A surface that mixes flat aromatic rings and small hydrophobic patches with charged and amide side chains poses a double problem. A binder has to cover the greasy parts closely without stripping water from polar groups that it cannot pair. Here that surface is a mostly helical face of superoxide dismutase from Actinomycetes, and the binder is a nanobody. All structures and changes in binding described here come from computation, and none from experiment.

Target sequence: MKGANEAAEQLAQAREKGDNAAIVLLEKNLAFNLGGHANHSIWWKNLSPDGGDKPQGELASALDQQFGGFDKFRDQFSAAASAVQGSGWAWLGYDTLGKRLLTFQMYDQQSNVPFGTVPLLGLDVFEHAYYLQYKNVKADYIKAFWNVVNWPDVQARFAAAVSKTPGLIFP

Starting nanobody: QVQLVESGGGLVQAGGSLRLSCAASGFRMSPIMNAWYRQAPGKEREWVAAILLSDSGTKYADSVKGRFTISRDNAKNTVYLQMNSLKPEDTAVYYCYVTSVPPYWGQGTQVTVSA

Co-folded model of the target and the binder:
Amino acid sequence: MKGANEAAEQLAQAREKGDNAAIVLLEKNLAFNLGGHANHSIWWKNLSPDGGDKPQGELASALDQQFGGFDKFRDQFSAAASAVQGSGWAWLGYDTLGKRLLTFQMYDQQSNVPFGTVPLLGLDVFEHAYYLQYKNVKADYIKAFWNVVNWPDVQARFAAAVSKTPGLIFP
Amino acid sequence: QVQLVESGGGLVQAGGSLRLSCAASGFRMSPIMNAWYRQAPGKEREWVAAILLSDSGTKYADSVKGRFTISRDNAKNTVYLQMNSLKPEDTAVYYCYVTSVPPYWGQGTQVTVSA
Repeated sequence: MKGANEAAEQLAQAREKGDNAAIVLLEKNLAFNLGGHANHSIWWKNLSPDGGDKPQGELASALDQQFGGFDKFRDQFSAAASAVQGSGWAWLGYDTLGKRLLTFQMYDQQSNVPFGTVPLLGLDVFEHAYYLQYKNVKADYIKAFWNVVNWPDVQARFAAAVSKTPGLIFP
Repeated sequence: QVQLVESGGGLVQAGGSLRLSCAASGFRMSPIMNAWYRQAPGKEREWVAAILLSDSGTKYADSVKGRFTISRDNAKNTVYLQMNSLKPEDTAVYYCYVTSVPPYWGQGTQVTVSA
């Protein structure tokens, strides 16, 4: 939140001065910092040293129905993460408009998000997240992710997303 | 040769401090999550602290919150656990966990806190 609070303060100063060109840049910075805070707050809870294995309950059923099973979902999610160019995220989200699960890529901390989608499970694929000096580092990083997924957290987020009023988006 | 070496354990009086180190050689630590666990005699291994992708992404067990600090030095390929205000209940073997492929555990370092 510190970066977002700093951007908000700078916006107030720019408004007082009437500097509308600076405001556009500062609004982009605010979106990046708010997105970064939200993404990392979710991802922190998505991960557990005791994580891994597979989802259960309603989430598992939805993954089976919509993706043809957990393995196919994992392959689709992993491919999305692998294909992110530059810095971004792969997400499993709940599309509140279509009432379905979907995967998507997010660019930076805030871009390419399907409108009305509640994020459930994320994977940070910014270059600094997995960068080593050697090839195949990204593939190994994505494989390691599946060993630390906190499925109880993802299951709780799915249940909350399904229960929300249509058209509302909550963190 | 791939190694994960913990150090910094030892005997300390209650209220004292220790700094544990976990250095990886032969591989780069995965940036997803690095963690410290501990196992007291006769108990199951329990999670203590974790550090995620960035230094700002830290989690702590309630029993150590405010007393322990996990940090990471990417240049040294090392994760640290600063342990302050130690209590006899903190006595355990402390293990480093690294989310590599495959996941890897250190050999453990003994921490003993005397009353």

Residues are numbered sequentially along each chain, not by an antibody scheme. Every swap is made in the nanobody and judged against the working design, the best so far. At first that is the starting nanobody, which the model cannot place on the target with confidence.

What does P103->K do in CDR3?

Prediction: Binding is improved. With proline there is no reliable pose to examine, whereas the lysine rests against target N147 in a credible complex. A long, flexible side chain may suit this polar spot, or removing proline may free the loop; the swap cannot separate the two. K103 enters the working design.

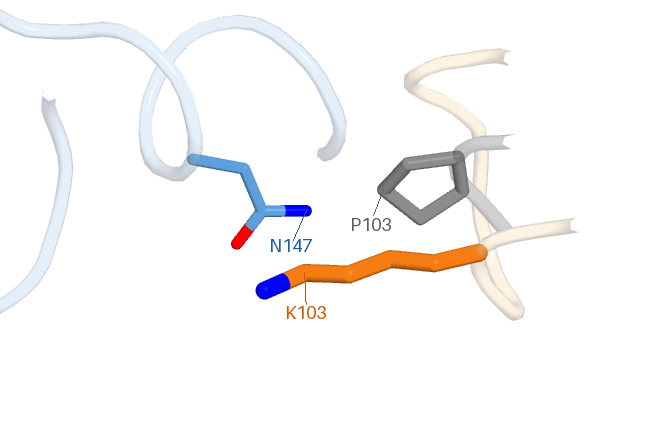
P103->K beside target N147, with the colours used in the close-ups: old side chain gray, new one orange, target residues blue. In every panel, a dashed line is a polar contact in that particular model; the description keeps to bonds found in a majority of the models.

How does the design respond to P31->T in CDR1?

Prediction: Binding is essentially unchanged. The proline lies against target Y141, while the threonine meets target Y130 instead. One small side chain on an aromatic ring seems to be worth about as much as the other. P31 stays.

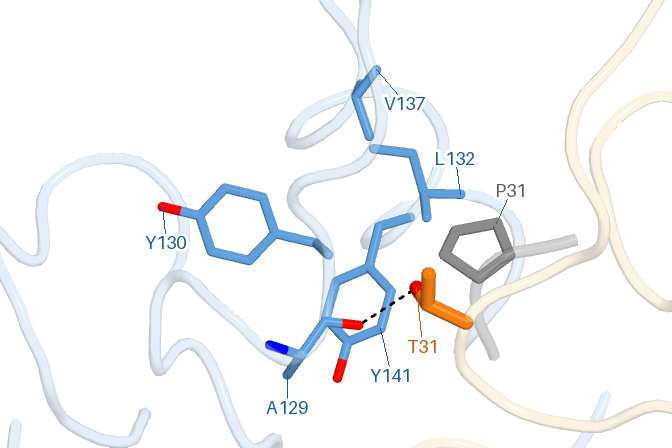
P31->T with target A129, Y130, L132, V137 and Y141.

What follows from R28->K, also in CDR1?

Prediction: The swap is harmless, though it brings no gain. The arginine leans on target Y134, and the lysine keeps the positive charge but finds no consistent partner. That contact therefore appears to contribute little. The working design retains R28.

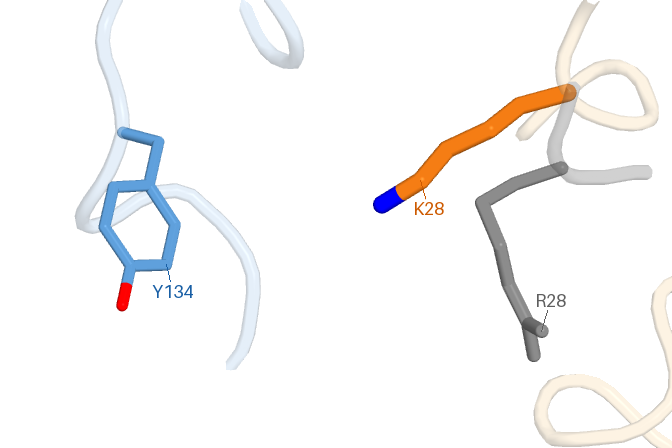
R28->K near target Y134.

What is the effect of V101->T in CDR3?

Prediction: This design is more likely to bind, by the model. The valine touches target K143; threonine, similar in shape but carrying a hydroxyl, hydrogen-bonds to target N147. Binder K103 also gains hydrogen bonds to the backbone of target G51 and N147, while binder Y37 loses its bond to the backbone of target P49. The new polar pairing plausibly outweighs that loss, and T101 is carried forward.

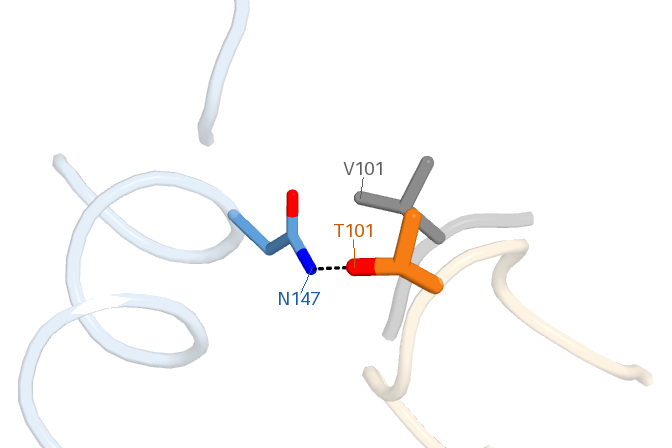
V101->T at target N147, with the old binder laid onto the new pose.

What happens with I32->F in CDR1?

Prediction: Binding is improved, and the pose shifts. The isoleucine sits among target Y141, A144, F145 and V148, whereas the larger, flatter ring lies over target D140 and A144. In the framework, binder Y37 regains its bond to the backbone of target P49, and binder W47 hydrogen-bonds to target D50. Binder P31 moves from target A144 to V137, and binder M33 and A35 leave target L47 and P49, respectively. The benefit may come from this reseating as much as from the ring itself. F32 joins the working design.

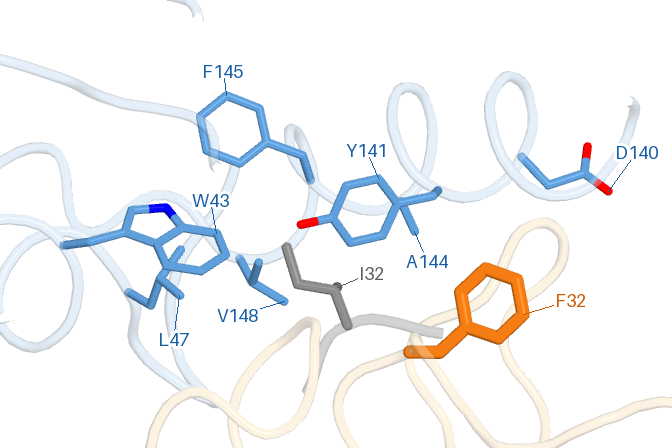
I32->F among target W43, L47, D140, Y141, A144, F145 and V148.

How does G57->A in CDR2 compare?

Prediction: Binding is reduced. Glycine and alanine both only graze target W44, so the local contact does not explain the result. The pose shifts, however: binder Y37 and W47 lose their hydrogen bonds to target P49 and D50, and binder P31 slides from target V137 to D140. Binder L52 and L53 gain packing, apparently too little to compensate. The loop may need the backbone freedom of glycine, which is kept.

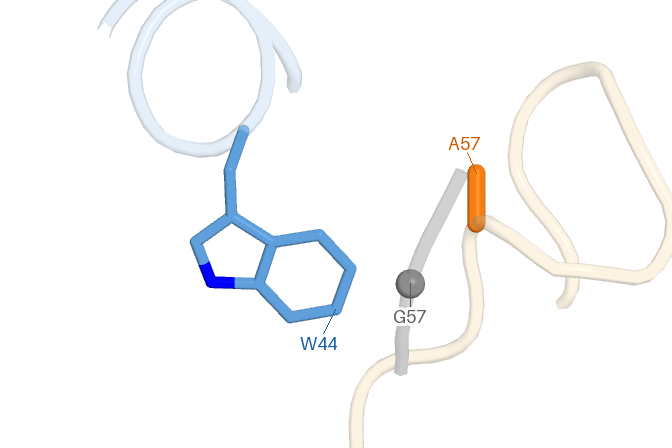
G57->A next to target W44.

What does the model make of S54->I in CDR2?

Prediction: The swap is very harmful. Serine fits against both target W43 and Y141, but isoleucine keeps only Y141. The binder moves, losing the contacts of its P31 with target V137, its F32 with target D140 and its W47 with target D50. Aromatic neighbours might seem to invite a hydrophobic residue, yet this branched one is probably too bulky. S54 remains.

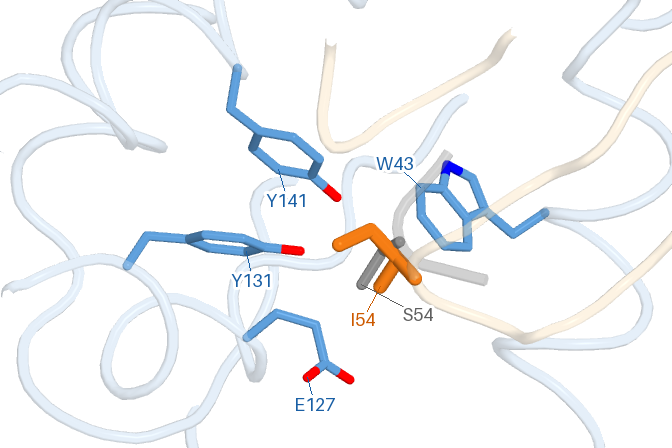
S54->I with target W43, E127, Y131 and Y141.

What comes of P31->Q in CDR1?

Prediction: The design is much less likely to bind, by the model. Proline covers target V137 and Y141. Glutamine keeps V137, reaches target Y131 and hydrogen-bonds to the backbone of target Y130, but leaves Y141, as does binder S54. Binder Y37 and S100 gain hydrogen bonds too, so added bonds alone are a poor guide. Since threonine was tolerated in an earlier design, the length of glutamine is a likelier problem than the loss of proline as such. The swap is dropped.

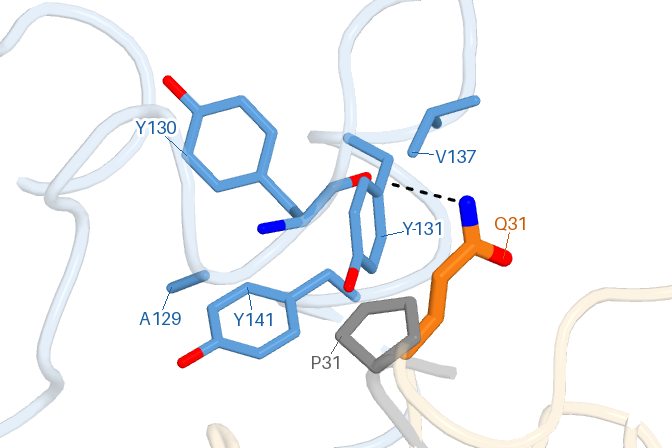
P31->Q with target A129, Y130, Y131, V137 and Y141.

Where does M33->S in CDR1 lead?

Prediction: Binding is greatly reduced. Methionine spans target S48, P49 and V148, while the short, polar serine only brushes V148. The pose changes, with binder L52 taking up target S48 and P49 and binder P31 and F32 losing contacts along target V137, D140 and Y141. The long nonpolar chain seems to fill a space that holds CDR1 in position. M33 is retained.

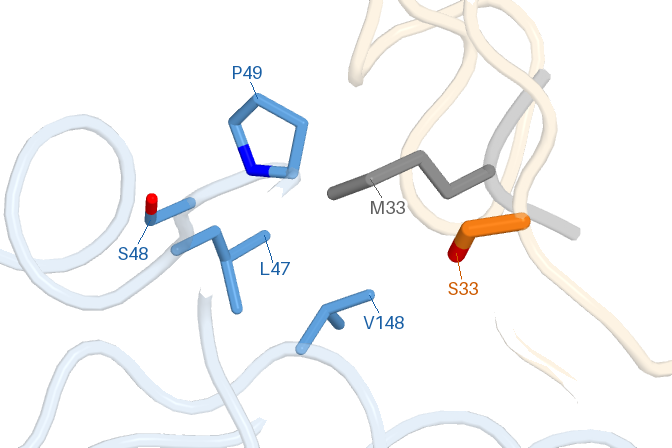
M33->S with target L47, S48, P49 and V148.

How does K59->Y in CDR2 fare?

Prediction: This swap is severely harmful, and the model no longer settles on a trustworthy pose. The lysine lies along target W44 and hydrogen-bonds to the backbone of target W44 and L47. Its flexible chain and amino tip are well suited to reaching backbone carbonyls, an arrangement that a rigid tyrosine presumably cannot copy. K59 stays.

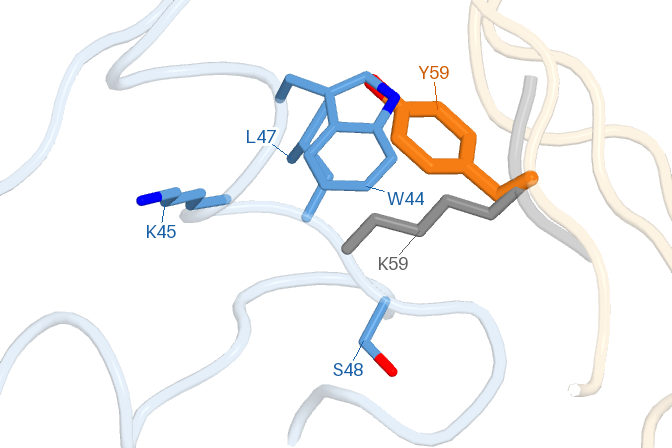
K59->Y near target W44, K45, L47 and S48, with the variant laid onto the earlier design's pose.

What does T99->V change in CDR3?

Prediction: Binding is improved. Threonine touches target V148, and valine, with a methyl in place of the hydroxyl, contacts both V148 and target N147. A nonpolar group probably suits the neighbouring valine better. Binder Y37 now rests on target P49 and hydrogen-bonds to target D50, and binder T101 bonds to the backbone of target D140, although binder L53 loses target L47 and V148. V99 becomes part of the working design.

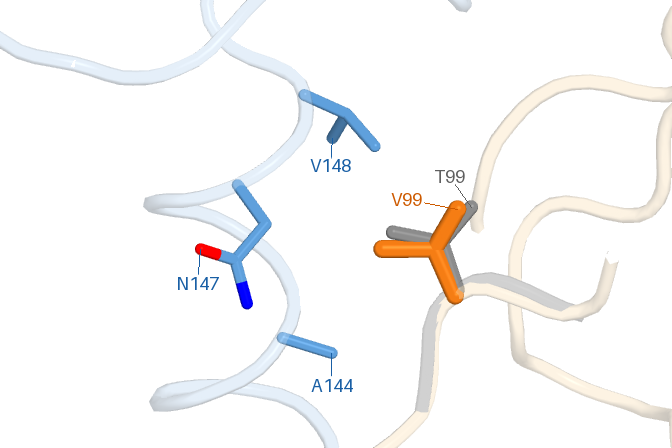
T99->V with target A144, N147 and V148.

What is the result of A50->E in CDR2?

Prediction: Binding is sharply reduced. Both residues contact target P49, but glutamate brings bulk and negative charge to a nonpolar ring next to the acidic target D50. That mismatch may explain why binder Y37, W47 and T58 lose hydrogen bonds to target P49, D50 and W44, respectively, despite some new contacts elsewhere. The binder keeps A50.

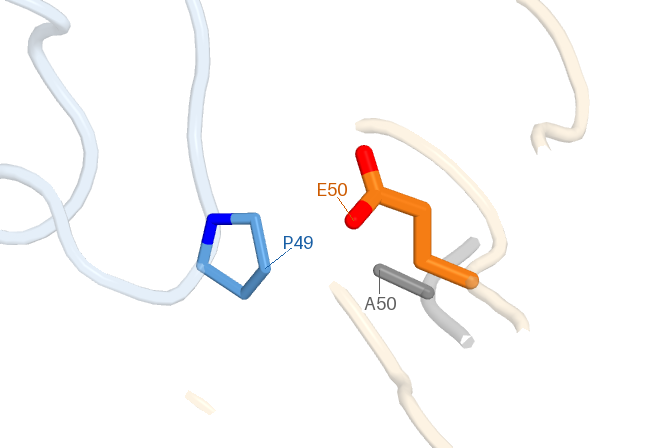
A50->E against target P49.

How does G57->E in CDR2 turn out?

Prediction: By the model, this design is far less likely to bind. Where glycine skims target W44, glutamate reaches target H40. Meanwhile binder W47 loses its bond to target D50, and binder A50 and S54 come away from target P49 and Y141. Together with the alanine result, this suggests that a side chain here disturbs how the loop sits. G57 is kept.

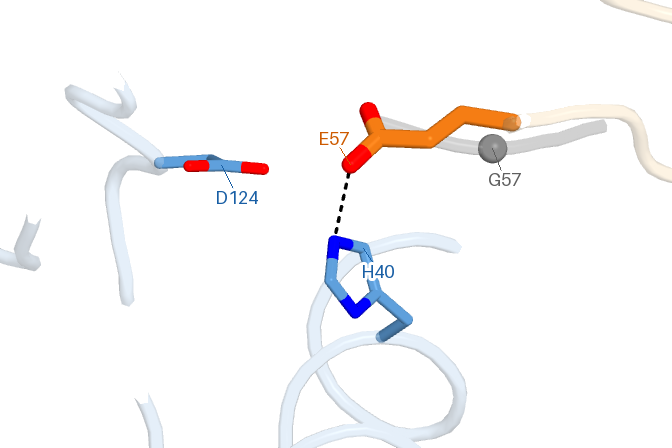
G57->E near target H40 and D124, with the old binder laid onto the new pose.

What about S56->N in CDR2?

Prediction: Binding is about the same. Serine touches target W43; asparagine preserves that contact, adds one with target H40 and hydrogen-bonds to its backbone. The extra contacts bring no clear benefit, perhaps because the amide gives up equally good bonds to water. The working design stays with S56.

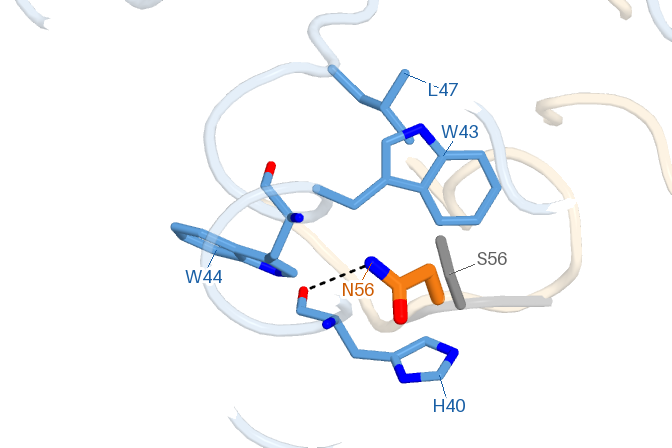
S56->N with target H40, W43, W44 and L47.

What does S100->G do in CDR3?

Prediction: The swap is neutral. Serine and glycine each make only glancing contact with target A144 and N147, so the side chain seems to have little role in the interface. S100 is left in place.

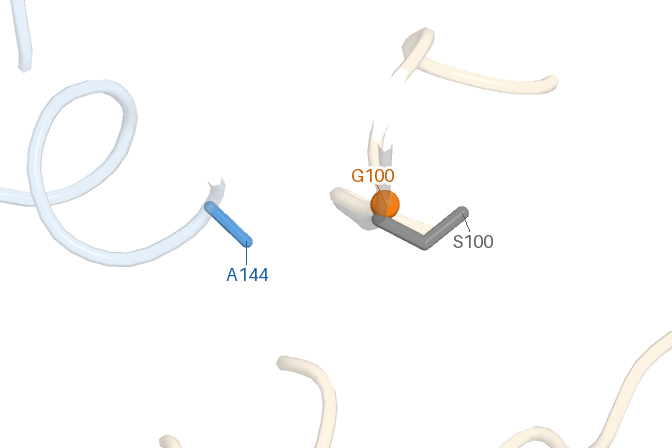
S100->G beside target A144.

How does M33->S behave with binder V99 present?

Prediction: It is again very harmful. Serine gives up methionine's contacts with target S48 and P49 and scarcely reaches target V148. This time binder Y37 lifts off target P49, and binder W47 and T58 lose their bonds to target D50 and W44. The same local loss in both backgrounds supports a space-filling role for M33, which stays.

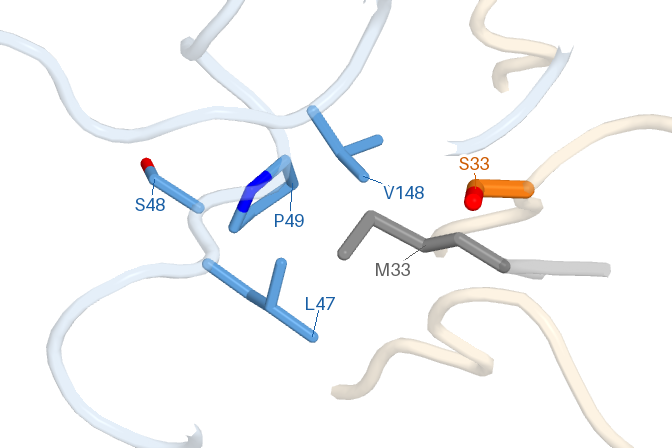
M33->S among target L47, S48, P49 and V148.

And P31->Q in this same background?

Prediction: Binding is once more greatly reduced. In place of proline's snug fit on target V137 and Y141, glutamine only grazes those residues and target D140. Binder Y37 loses its packing against target P49, and binder T101 its bond to the backbone of target D140. A compact residue again appears to fit better, and P31 is retained.

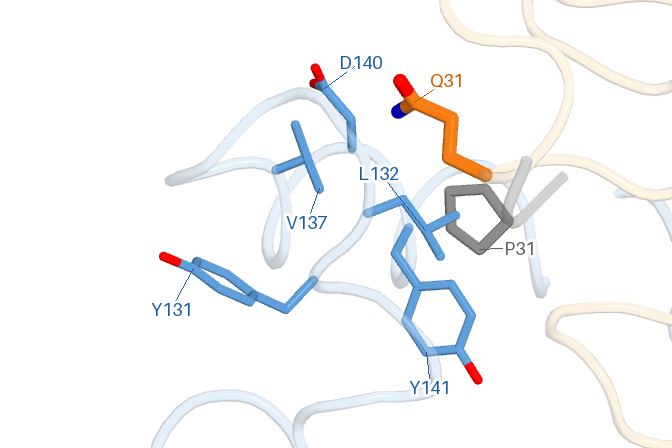
P31->Q with target Y131, L132, V137, D140 and Y141.

What happens with S54->G in CDR2?

Prediction: Binding is effectively unchanged. Glycine has only faint contact with target W43 and Y141, where serine fits closely, but binder L53 gains target V148 and binder T101 packs against target D140. Set beside the isoleucine result, this implies that small size matters more here than the hydroxyl. S54 stays.

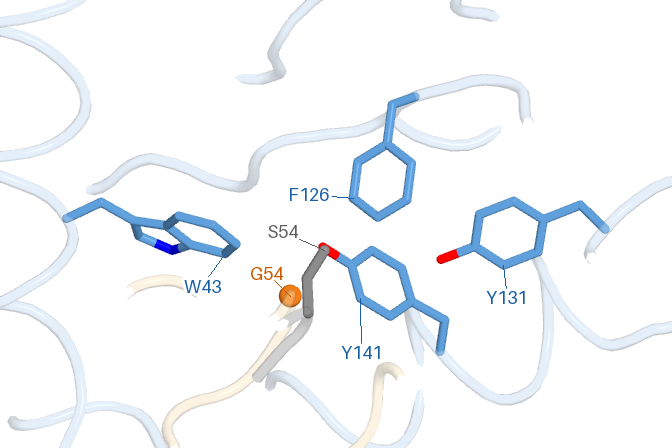
S54->G with target W43, F126, Y131 and Y141.

The best design overall carries I32->F/T99->V/V101->T/P103->K. By the model it is far more likely to bind than the starting nanobody, and its interface is predicted with confidence.

Final nanobody: QVQLVESGGGLVQAGGSLRLSCAASGFRMSPFMNAWYRQAPGKEREWVAAILLSDSGTKYADSVKGRFTISRDNAKNTVYLQMNSLKPEDTAVYYCYVVSTPKYWGQGTQVTVSA

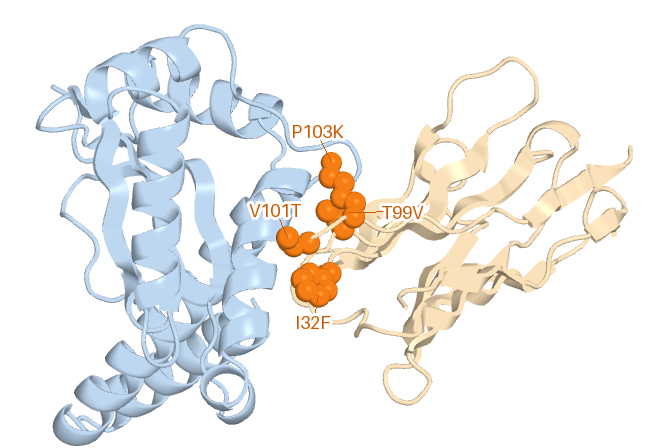
The whole final complex, with the target pale blue, the binder pale orange and the side chains that differ from the start as orange spheres.

For this target, the predictions favor close nonpolar packing bordered by well-placed hydrogen bonds. In CDR1, that means a compact residue at 31 against target V137 and Y141, phenylalanine at 32 over target D140 and A144, and a long hydrophobic chain at 33 across target S48, P49 and V148. In CDR3, they favor nonpolar valine at 99 beside target V148, a small hydrogen-bonding threonine at 101, and lysine at 103 by target N147.

In CDR2, the model prefers alanine at 50, a very small residue at 54, glycine at 57, and lysine at 59 to reach the backbone of target W44 and L47. Binder L52 and L53 cover the hydrophobic patch around target W43 and W44, while framework Y37 and W47 hold target P49 and D50. No swap tests those residues directly, but the bond from binder W47 to target D50 disappears in many of the designs predicted to be weaker.

Binder positions 28, 56 and 100 tolerate the modest swaps tried. The predictions argue against a long polar residue at 31, a short polar one at 33, an acid at 50, bulk at 54, a side chain at 57 and an aromatic ring at 59. They also warn against accepting a new local contact at the price of those that seat the rest of the binder.